# Reading an antibody interface on a DUF1428 protein

The target is a DUF1428 domain-containing protein from Bacillales, and the sequence here may be just one domain of it. Its site is mostly helical, running from Ser80 to Ser106, with Ile103 and Asp104 in a loop.

Target sequence: MYLEIYLYPVLEENKEQFLKINREAERIYKEYGAIESKTFTAASIQPEYGCSGMVSAVELHESEILMLEINRYHNKDHHSQVLEKVDNDEQIEKLYNQMTKVIDVSRTVRGEFK

The binder is an antibody Fv, starting from: VH: EVQLVESGGGLIQPGGSLRLSCAASGFTLSNFHMSWVRQAPGKGLEWVSVILTAGSTKYADSVKGRFTISRDNSKNTLYLQMSSLRAEDTAVYYCARQLFLWLDYWGQGTMVTVSS VL: DIQMTQSPFTLSASVGDRVTITCRASQSDDVPLNWYQQKPGKAPKLLIYAAHRLHSGVPSRFSGSESGTDFTLTISSLQPEDFATYYCQQRKNGRSTFGQGTKVEIK

Computed backbone of the complex, before any changes:
């Protein structure tokens, strides 16, 4: 089991376009062998249950919501194999270009878990 | 602090070979796409090559078959192996880190002069 | 692939002037355009990414815009440190293309 997550600050007005772009990217990742690729809208990110909130982990600006992307692979080698195909896919690059119009990529937070 | 330091430039005769190095510090080189960009004296910027995070490589048509981009992750170092050098390869060679779709950090460059 | 036409090649200006540099891409507005600044004898530096976003530490007098395949870099009030050469750049299919450059010189 190998997980990769992304946290995206997204202007609420751009939510529909972000989801459209990200869902097409998810389809292509799965086509190349990712076990799972899914995107979620944040429901609760404030401090709660004696824990800090995800609001402390990302820089959110006014009118932004947080989106979560979860990608699942068998292991790190499998993750690398899928990314090699993704990195060479022309439609993925087009989607990345469209994404730059919808989010500020420099404020995206990511991690990998095993 | 991100730093990129190129080395290995010099004077070489046409047909010769040269290997450029780019030492990276302040980040893990293999986590980014890495590019070589060159600039002939008095001219503009010309992209040369990229190595992607997963290891795939791409080249400008002007250097394809003569140049090889590579990296050594244990040394956090990018390389450009140049062979069959021509006078038109004379340029300052920069390494640059690619963040997403743009080149966010550049080295200072190393000069390659191809002349008899 | 992408071809970009940058204009003008050279621009003479005075401190305090509003400066406008244009880059026209040969292909659709789905390919973001980036701007770089290069001072004589120095490496290029990223100035603007994704057509309008300022890189960290870039002064707010710099701005970028796009309309179709036309991209504009604007310096609202030119400062002495802004005399440099400016390049536009796009990346498609793993390959980068730079404009020819615009040299901003002291009038």
């Amino acid at each position: 089991m190998y997980l990769e997550i992304y946290l995206y600050p997204v202007l609420e007005e751009n939510k529909e376009q972000f989801l459209k772009i990200n869902r097409e990217a998810e389809r292509i990742y799965k086509e190349y062998g990712a076990i799972e690729s899914k995107t979620f809208t944040a429901a609760s990110i404030q401090p709660e249950y004696g824990c800090s909130g995800m609001v402390s982990a990302v820089e959110l600006h006014e009118s932004e919501i947080l989106m979560l992307e979860i990608n699942r692979y068998h292991n790190k080698d499998h993750h690398s194999q899928v990314l090699e195909k993704v990195d060479n896919d022309e439609q993925i690059e087009k989607l990345y270009n469209q994404m730059t119009k919808v989010i500020d990529v420099s404020r995206t937070v990511r991690g990998e878990f095993k | 602090e991100v730093q990129l330091v190129e080395s290995g430039g010099g004077l070489i005769q046409p047909g010769g070979s040269l290997r450029l190095s780019c030492a990276a510090s302040g980040f893990t080189l293999s986590n980014f796409h890495m590019s070589w960009v060159r600039q002939a004296p008095g001219k503009g910027l010309e992209w040369v090559s990229v190595i992607l995070t997963a290891g795939s490589t791409k080249y400008a048509d002007s250097v394809k078959g003569r140049f090889t981009i590579s990296r050594d992750n244990s040394k956090n170092t990018l390389y450009l192996q140049m062979s069959s050098l021509r006078a038109e390869d004379t340029a300052v060679y920069y390494c640059a880190r690619q963040l997403f779709l743009w080149l966010d950090y550049w080295g200072q460059g190393t000069m390659v002069t191809v002349s008899s | 692939d992408i071809q970009m036409t940058q204009s003008p090649f050279t621009l003479s200006a005075s401190v305090g002037d509003r400066v406008t540099i244009t880059c026209r891409a040969s292909q659709s507005d789905d390919v973001p355009l980036n701007w770089y600044q290069q001072k004589p004898g120095k490496a290029p530096k990223l100035l603007i990414y994704a057509a309008h976003r300022l890189h960290s530490g870039v002064p707010s007098r710099f701005s970028g815009s796009e309309s179709g395949t036309d991209f504009t870099l604007t310096i609202s009030s030119l400062q002495p440190e802004d005399f440099a050469t400016y390049y536009c750049q796009q990346r498609k299919n793993g390959r980068s293309t730079f404009g020819q450059g615009t040299k901003v010189e002291i009038k």

Numbering is sequential along each chain, without an antibody numbering scheme. Binder residues carry VH or VL, and all others belong to the target. Every structure and every change in binding comes from a model's prediction, not from measurement. Each mutant is built on the best design so far and compared with it.

## VL arginine 53 to valine

What does valine do at this CDR-L2 position? The predicted effect is strongly negative. VL Arg53 hydrogen bonds to the Ile103 backbone and lies against Asp104, whereas the mutant cannot be placed reliably. Valine is short and its side chain cannot hydrogen bond, so it probably fails to reach this loop.

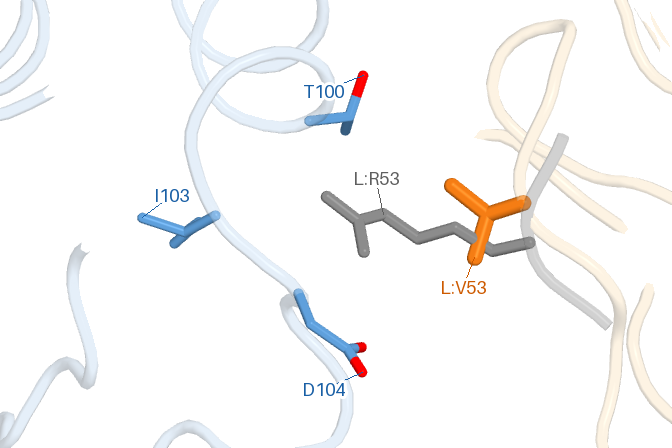
VL arginine 53 to valine near Thr100, Ile103 and Asp104, with the old side chain gray, the new one orange and target residues blue. Throughout, dashed lines are the polar contacts of just the one model drawn; the text follows the consensus of the predictions, so the two can differ.

## VH histidine 33 to tryptophan, VL arginine 53 to phenylalanine

How do these aromatic rings fare in CDR-H1 and CDR-L2? They are predicted to be helpful, and the mutant becomes the best design so far. VH Trp33 rests against Asp87, which histidine only grazes. VL Phe53 gives up the Ile103 hydrogen bond but still covers Asp104. Size may therefore matter more than charge at VL 53, though the gain belongs to the pair.

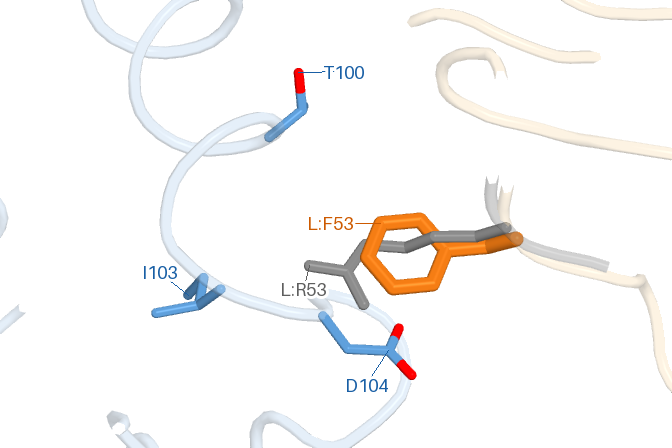
VL arginine 53 to phenylalanine, with Thr100, Ile103 and Asp104.

## VH leucine 52 to valine, VL glycine 94 to serine

What about valine in CDR-H2 with serine in CDR-L3? The mutant is much less likely to bind, by the model. Beforehand, VH Leu52 touches Asp87 and the VL Gly94 backbone hydrogen bonds to Glu93; afterward, no dependable pose emerges. Valine may fall short, or serine's hydroxyl may disturb the loop.

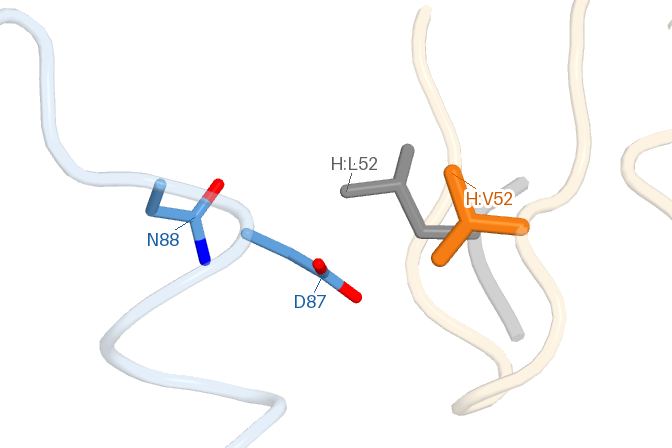
VH leucine 52 to valine, beside Asp87 and Asn88.

## VL phenylalanine 53 to alanine, VL asparagine 93 to aspartate

And alanine in CDR-L2 with aspartate in CDR-L3? This is computed to be very unfavorable, and the pose becomes uncertain. Alanine removes the ring that covers Asp104. VL Asn93 bonds through its backbone to Glu93, so aspartate there would bring like charges together. Either could be responsible.

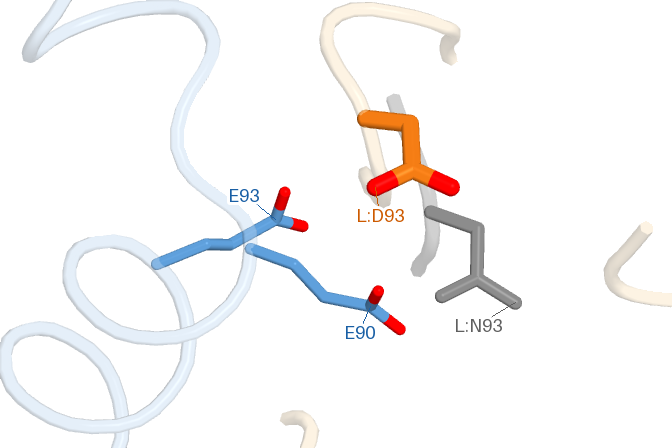
VL asparagine 93 to aspartate, with Glu90 and Glu93.

## VH leucine 101 to phenylalanine, VL phenylalanine 53 to alanine

What if that alanine comes with phenylalanine in CDR-H3? The pair is predicted to be very harmful. VH Leu101 normally sits against Tyr96, but the model finds no convincing arrangement for this mutant. The recurring alanine casts suspicion on a small residue at VL 53 and leaves the VH substitution hard to judge.

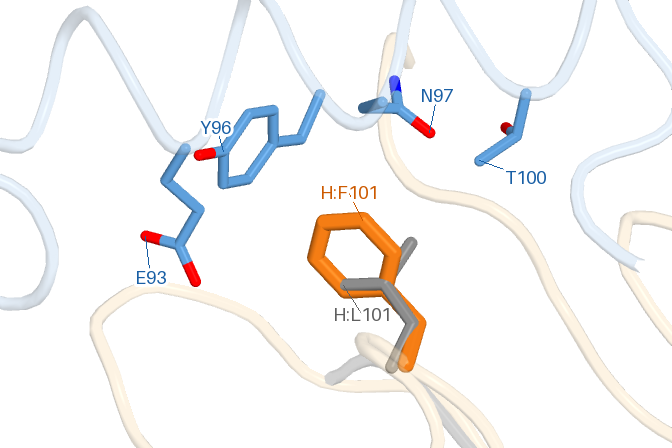
VH leucine 101 to phenylalanine, among Glu93, Tyr96, Asn97 and Thr100.

## VL tyrosine 49 to glutamine, VL alanine 50 to lysine

What happens when these neighbors change at the boundary of framework and CDR-L2? The predicted effect is sharply negative, with no trustworthy pose. VL Tyr49 hydrogen bonds to Asp104 and Ser106 and leans on the latter, while VL Ala50 just brushes Thr100. Glutamine may not reproduce the ring's geometry, and lysine may crowd the helix.

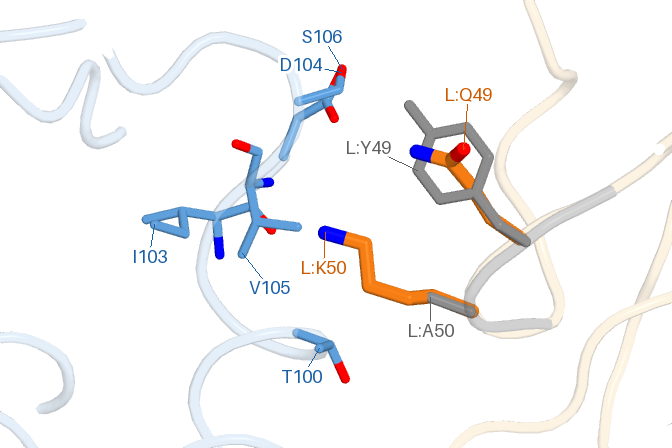
VL tyrosine 49 to glutamine and VL alanine 50 to lysine, overlaid on the earlier design's pose, with Thr100, Asp104 and Ser106.

## VH phenylalanine 100 to serine

How does CDR-H3 respond to serine? The substitution is predicted to be harmless, with no clear gain, so phenylalanine stays. Both side chains touch Tyr96. Elsewhere, VH Thr53 gains a hydrogen bond to Asp87 as VH Lys58 loses one to Asn88. The ring seems dispensable in this design.

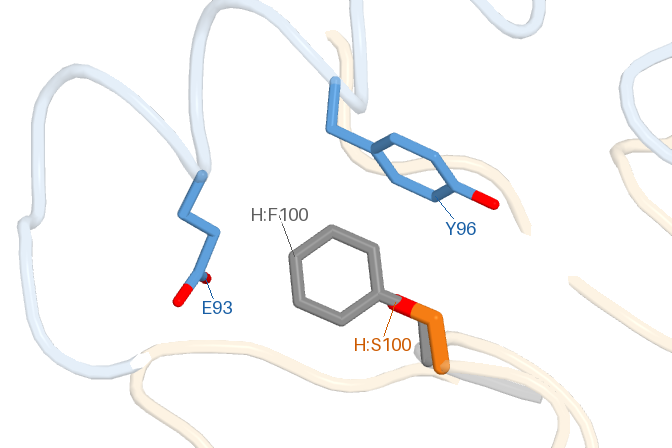
VH phenylalanine 100 to serine, next to Glu93 and Tyr96.

## VH leucine 52 to arginine, VL valine 31 to phenylalanine

What do larger side chains do in CDR-H2 and CDR-L1? By the model, this mutant is far less likely to bind. VH Arg52 keeps leucine's contact with Asp87 and adds hydrogen bonds to its backbone and to Asn88, but VH Ser56 and VH Lys58 lose theirs to Asn88. VL Phe31, like valine, makes only glancing contact. Arginine may be displacing its neighbors.

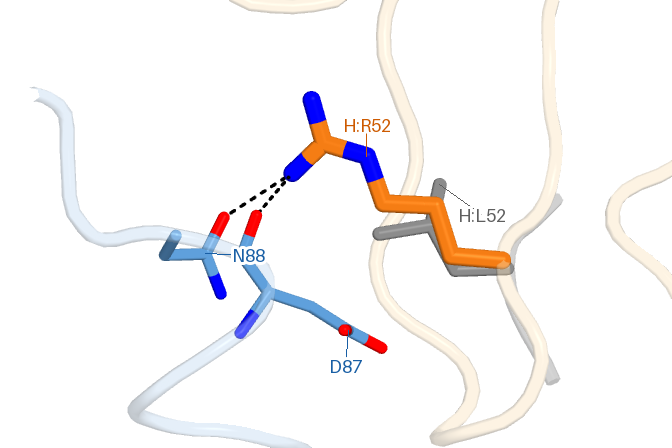
VH leucine 52 to arginine, with Asp87 and Asn88.

## VL proline 32 to threonine

What does threonine make of this CDR-L1 position? It is computed to be favorable, giving a new best design so far. Proline merely touches Asn97, whereas VL Thr32 hydrogen bonds to Asn97 and Thr100 and nestles against Thr100. The VL Val31 backbone also gains a bond to Lys101. A small hydroxyl-bearing side chain appears well matched to this polar stretch of helix.

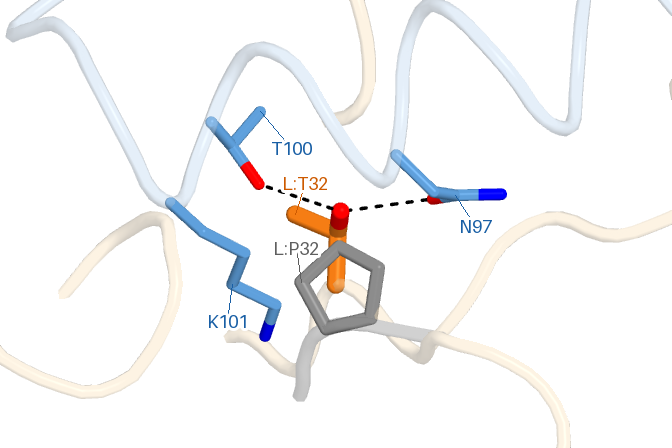
VL proline 32 to threonine, facing Asn97, Thr100 and Lys101.

## VL threonine 32 to lysine, VL lysine 92 to arginine

Now, what of lysine there, with arginine in CDR-L3? The predicted effect is negative. VL Lys32 bonds to Asn97 through its backbone, but loses Thr100 and puts its positive charge beside Lys101. VL 92 hardly meets Glu93 in either form, so repulsion and lost bonds around VL 32 are the likelier explanation.

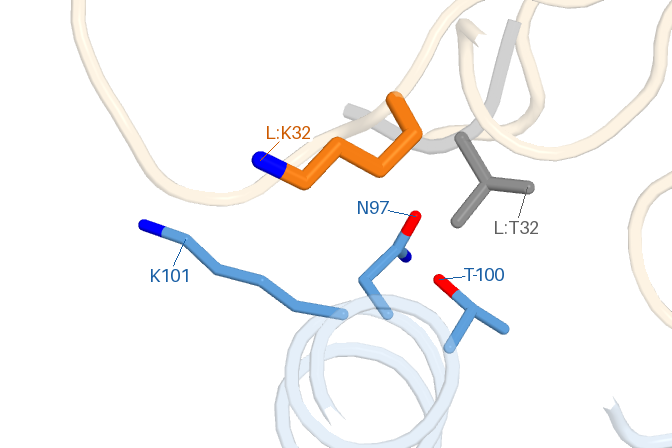
VL threonine 32 to lysine, with Asn97, Thr100 and Lys101.

## VL phenylalanine 53 to isoleucine, VL glycine 94 to glutamate

How do isoleucine in CDR-L2 and glutamate in CDR-L3 work out? They are predicted to be highly harmful. VL Ile53 still touches Asp104, and VL Glu94 retains the backbone bond to Glu93. However, its carboxylate now lies close to that of Glu93. Repulsion is plausible, and losing the ring may contribute.

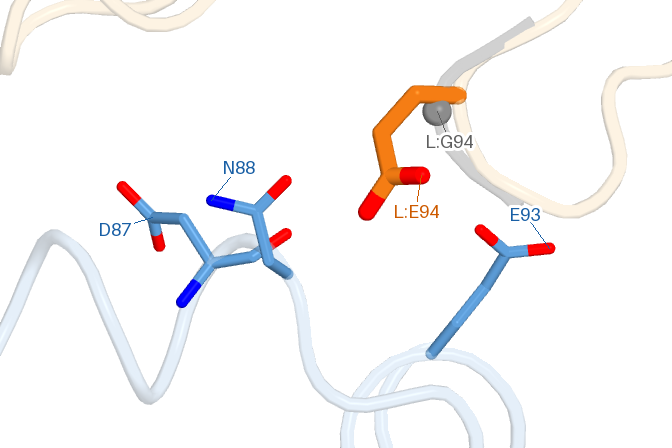
VL glycine 94 to glutamate, near Asp87, Asn88 and Glu93.

## VH leucine 52 to arginine, VH serine 56 to isoleucine

What if arginine returns to CDR-H2 alongside isoleucine? The result is computed to be strongly unfavorable. In place of leucine's snug contact with Asp87, VH Arg52 bonds to that residue's backbone and forms a salt bridge with Glu93. VH Ile56 cannot make serine's hydrogen bond to Asn88. Both arginine mutants lose that bond, which suggests that new polar contacts do not make up for it.

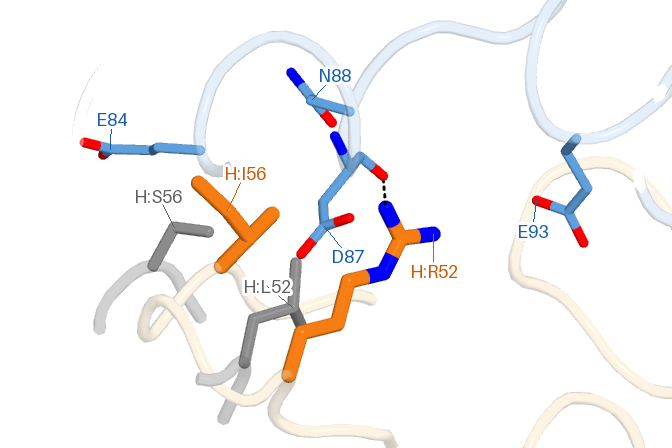
VH leucine 52 to arginine and VH serine 56 to isoleucine, with Glu84, Asp87, Asn88 and Glu93.

## VL tyrosine 49 to aspartate, VL arginine 91 to glutamate

What follows from acids in the framework and CDR-L3? The model rates binding as much less likely and cannot settle on a pose. The substitutions remove the tyrosine that bonds to Asp104 and Ser106, and the arginine that forms a salt bridge with Glu93. Each would probably leave an acid facing an acid.

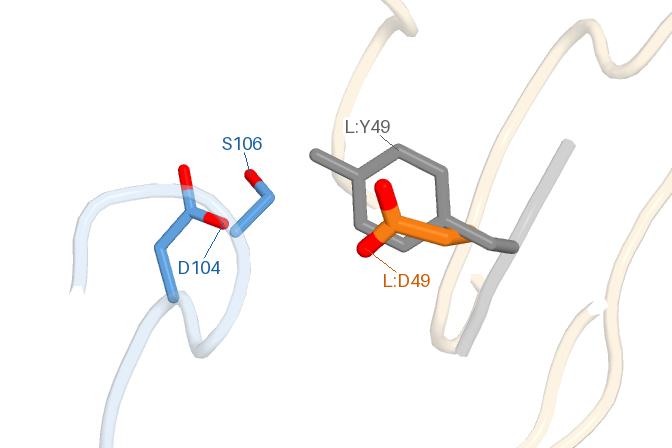
VL tyrosine 49 to aspartate, beside Asp104 and Ser106.

## VH leucine 52 to methionine, VL histidine 52 to arginine

What about methionine in CDR-H2 and arginine in CDR-L2? The predicted effect is positive, and both enter the best design so far. VH Met52 preserves leucine's contact with Asp87. VL His52 has no lasting contact, but arginine reaches the backbone of Thr100 and Lys101. Carbonyls near a helix end are good hydrogen bond acceptors, which may explain the gain, although methionine could share in it.

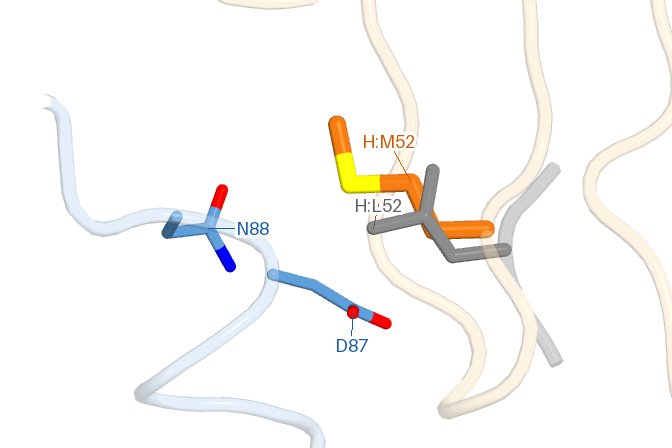
VH leucine 52 to methionine, with Asp87 and Asn88.

## VL arginine 91 to histidine, VL asparagine 93 to histidine

How does CDR-L3 take these histidines? They are predicted to be harmful. VL His91 only skims Glu93, where arginine forms a salt bridge. VL His93 keeps asparagine's contact with Glu90 and its backbone bond to Glu93. The loss of a polar partner for Glu93 seems the likelier cost.

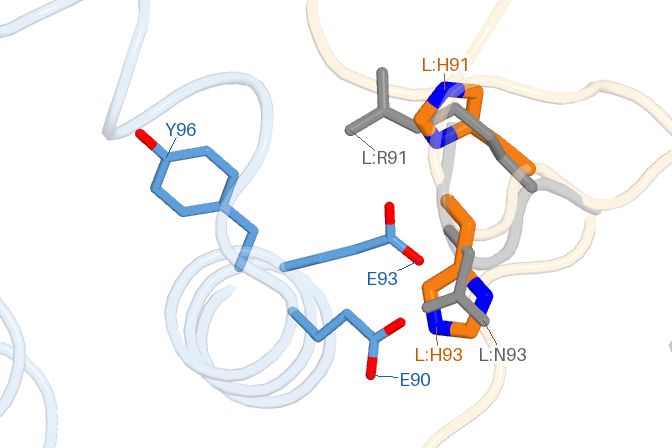
VL arginine 91 to histidine and VL asparagine 93 to histidine, with Glu90, Glu93 and Tyr96.

## VH alanine 54 to leucine, VL phenylalanine 53 to tyrosine

What comes of leucine in CDR-H2 with tyrosine in CDR-L2? The pair is computed to be unfavorable. VH Leu54 extends alanine's contact with Glu84 to Ser80 and Leu83, and VL Tyr53 covers Asp104 as phenylalanine does. These contacts do not explain the decline.

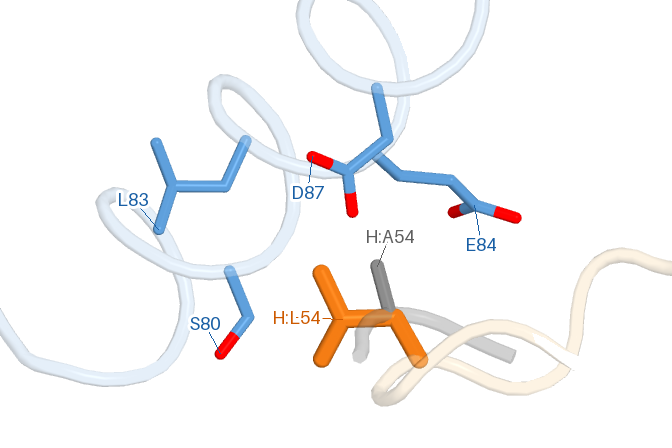
VH alanine 54 to leucine, among Ser80, Leu83, Glu84 and Asp87.

## VL arginine 91 to glutamine, VL glycine 94 to alanine

And glutamine with alanine in CDR-L3? This mutant is more likely to bind, by the model, and becomes the best design so far. VL Gln91 replaces the salt bridge to Glu93 with a hydrogen bond, while VL Ala94 keeps glycine's backbone bond. Glu93 apparently accepts a neutral partner, and alanine may steady the loop, but their contributions cannot be separated.

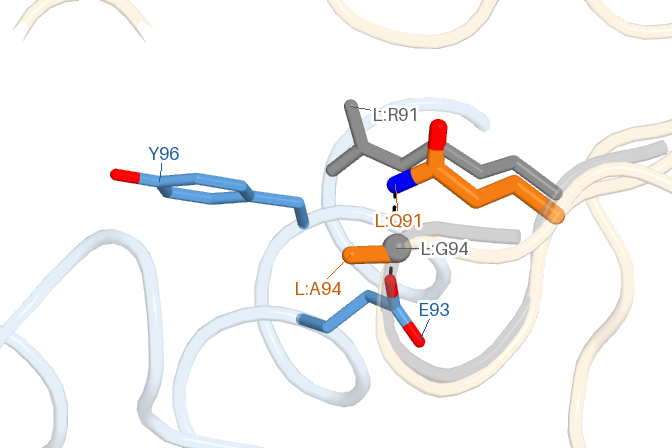
VL arginine 91 to glutamine and VL glycine 94 to alanine, near Glu93 and Tyr96.

## VL aspartate 29 to glutamate, VL arginine 52 to leucine

What do glutamate in CDR-L1 and leucine in CDR-L2 bring? Their predicted effect is negative. VL 29 loses only a faint contact with Lys94, whereas VL Leu52 gives up arginine's bonds to the Thr100 and Lys101 backbone. This supports a role for the arginine, without isolating it.

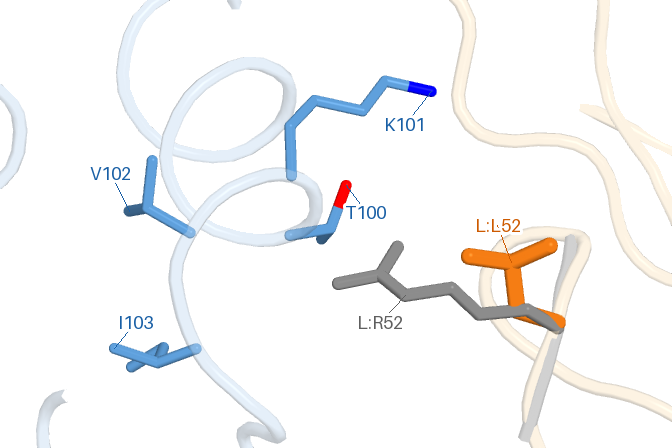
VL arginine 52 to leucine, with Thr100, Lys101, Val102 and Ile103.

## The resulting design

The best design overall carries VH Trp33 and Met52, with VL Thr32, Arg52, Phe53, Gln91 and Ala94. It is far more likely to bind than the start, by the model, and its interface is predicted with confidence.

Final sequence: VH: EVQLVESGGGLIQPGGSLRLSCAASGFTLSNFWMSWVRQAPGKGLEWVSVIMTAGSTKYADSVKGRFTISRDNSKNTLYLQMSSLRAEDTAVYYCARQLFLWLDYWGQGTMVTVSS VL: DIQMTQSPFTLSASVGDRVTITCRASQSDDVTLNWYQQKPGKAPKLLIYAARFLHSGVPSRFSGSESGTDFTLTISSLQPEDFATYYCQQQKNARSTFGQGTKVEIK

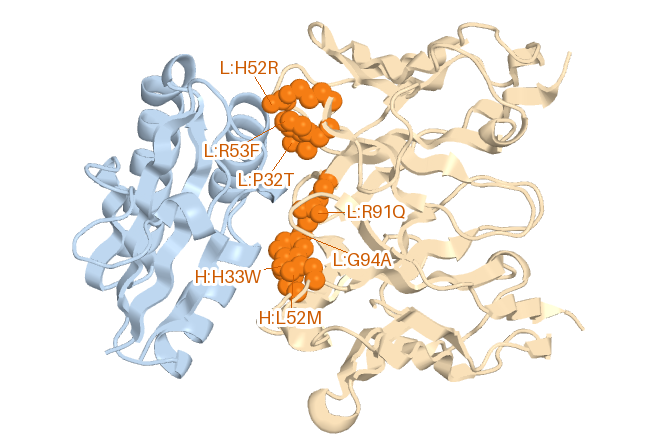
The whole final complex, with the target pale blue, the binder pale orange and side chains that differ from the start as orange spheres.

## What this target wants from a binder

Around Asp87, the predictions favor tryptophan at VH 33 and a flexible nonpolar side chain at VH 52, with VH Ser56 bonding to Asn88. At Glu93 they favor a hydrogen bond donor with enough reach at VL 91, plus backbone bonds from VL 93 and a small, nonpolar VL 94. CDR-H3 covers Tyr96, although the ring at VH 100 appears optional in the one design tested.

Farther along the helix, they favor threonine at VL 32 for Asn97 and Thr100, and arginine at VL 52 for the Thr100 and Lys101 backbone, while VL Glu66 pairs with Lys101. Around Asp104 and Ser106, they favor keeping tyrosine at VL 49 and a large side chain at VL 53, with phenylalanine in the best designs.

The predictions argue against acids facing Glu93 or Asp104, lysine beside Lys101, small residues at VL 53 and arginine at VH 52. Most of this evidence comes from paired substitutions, so the case is clearest for threonine at VL 32 and against valine at VL 53, each tested alone.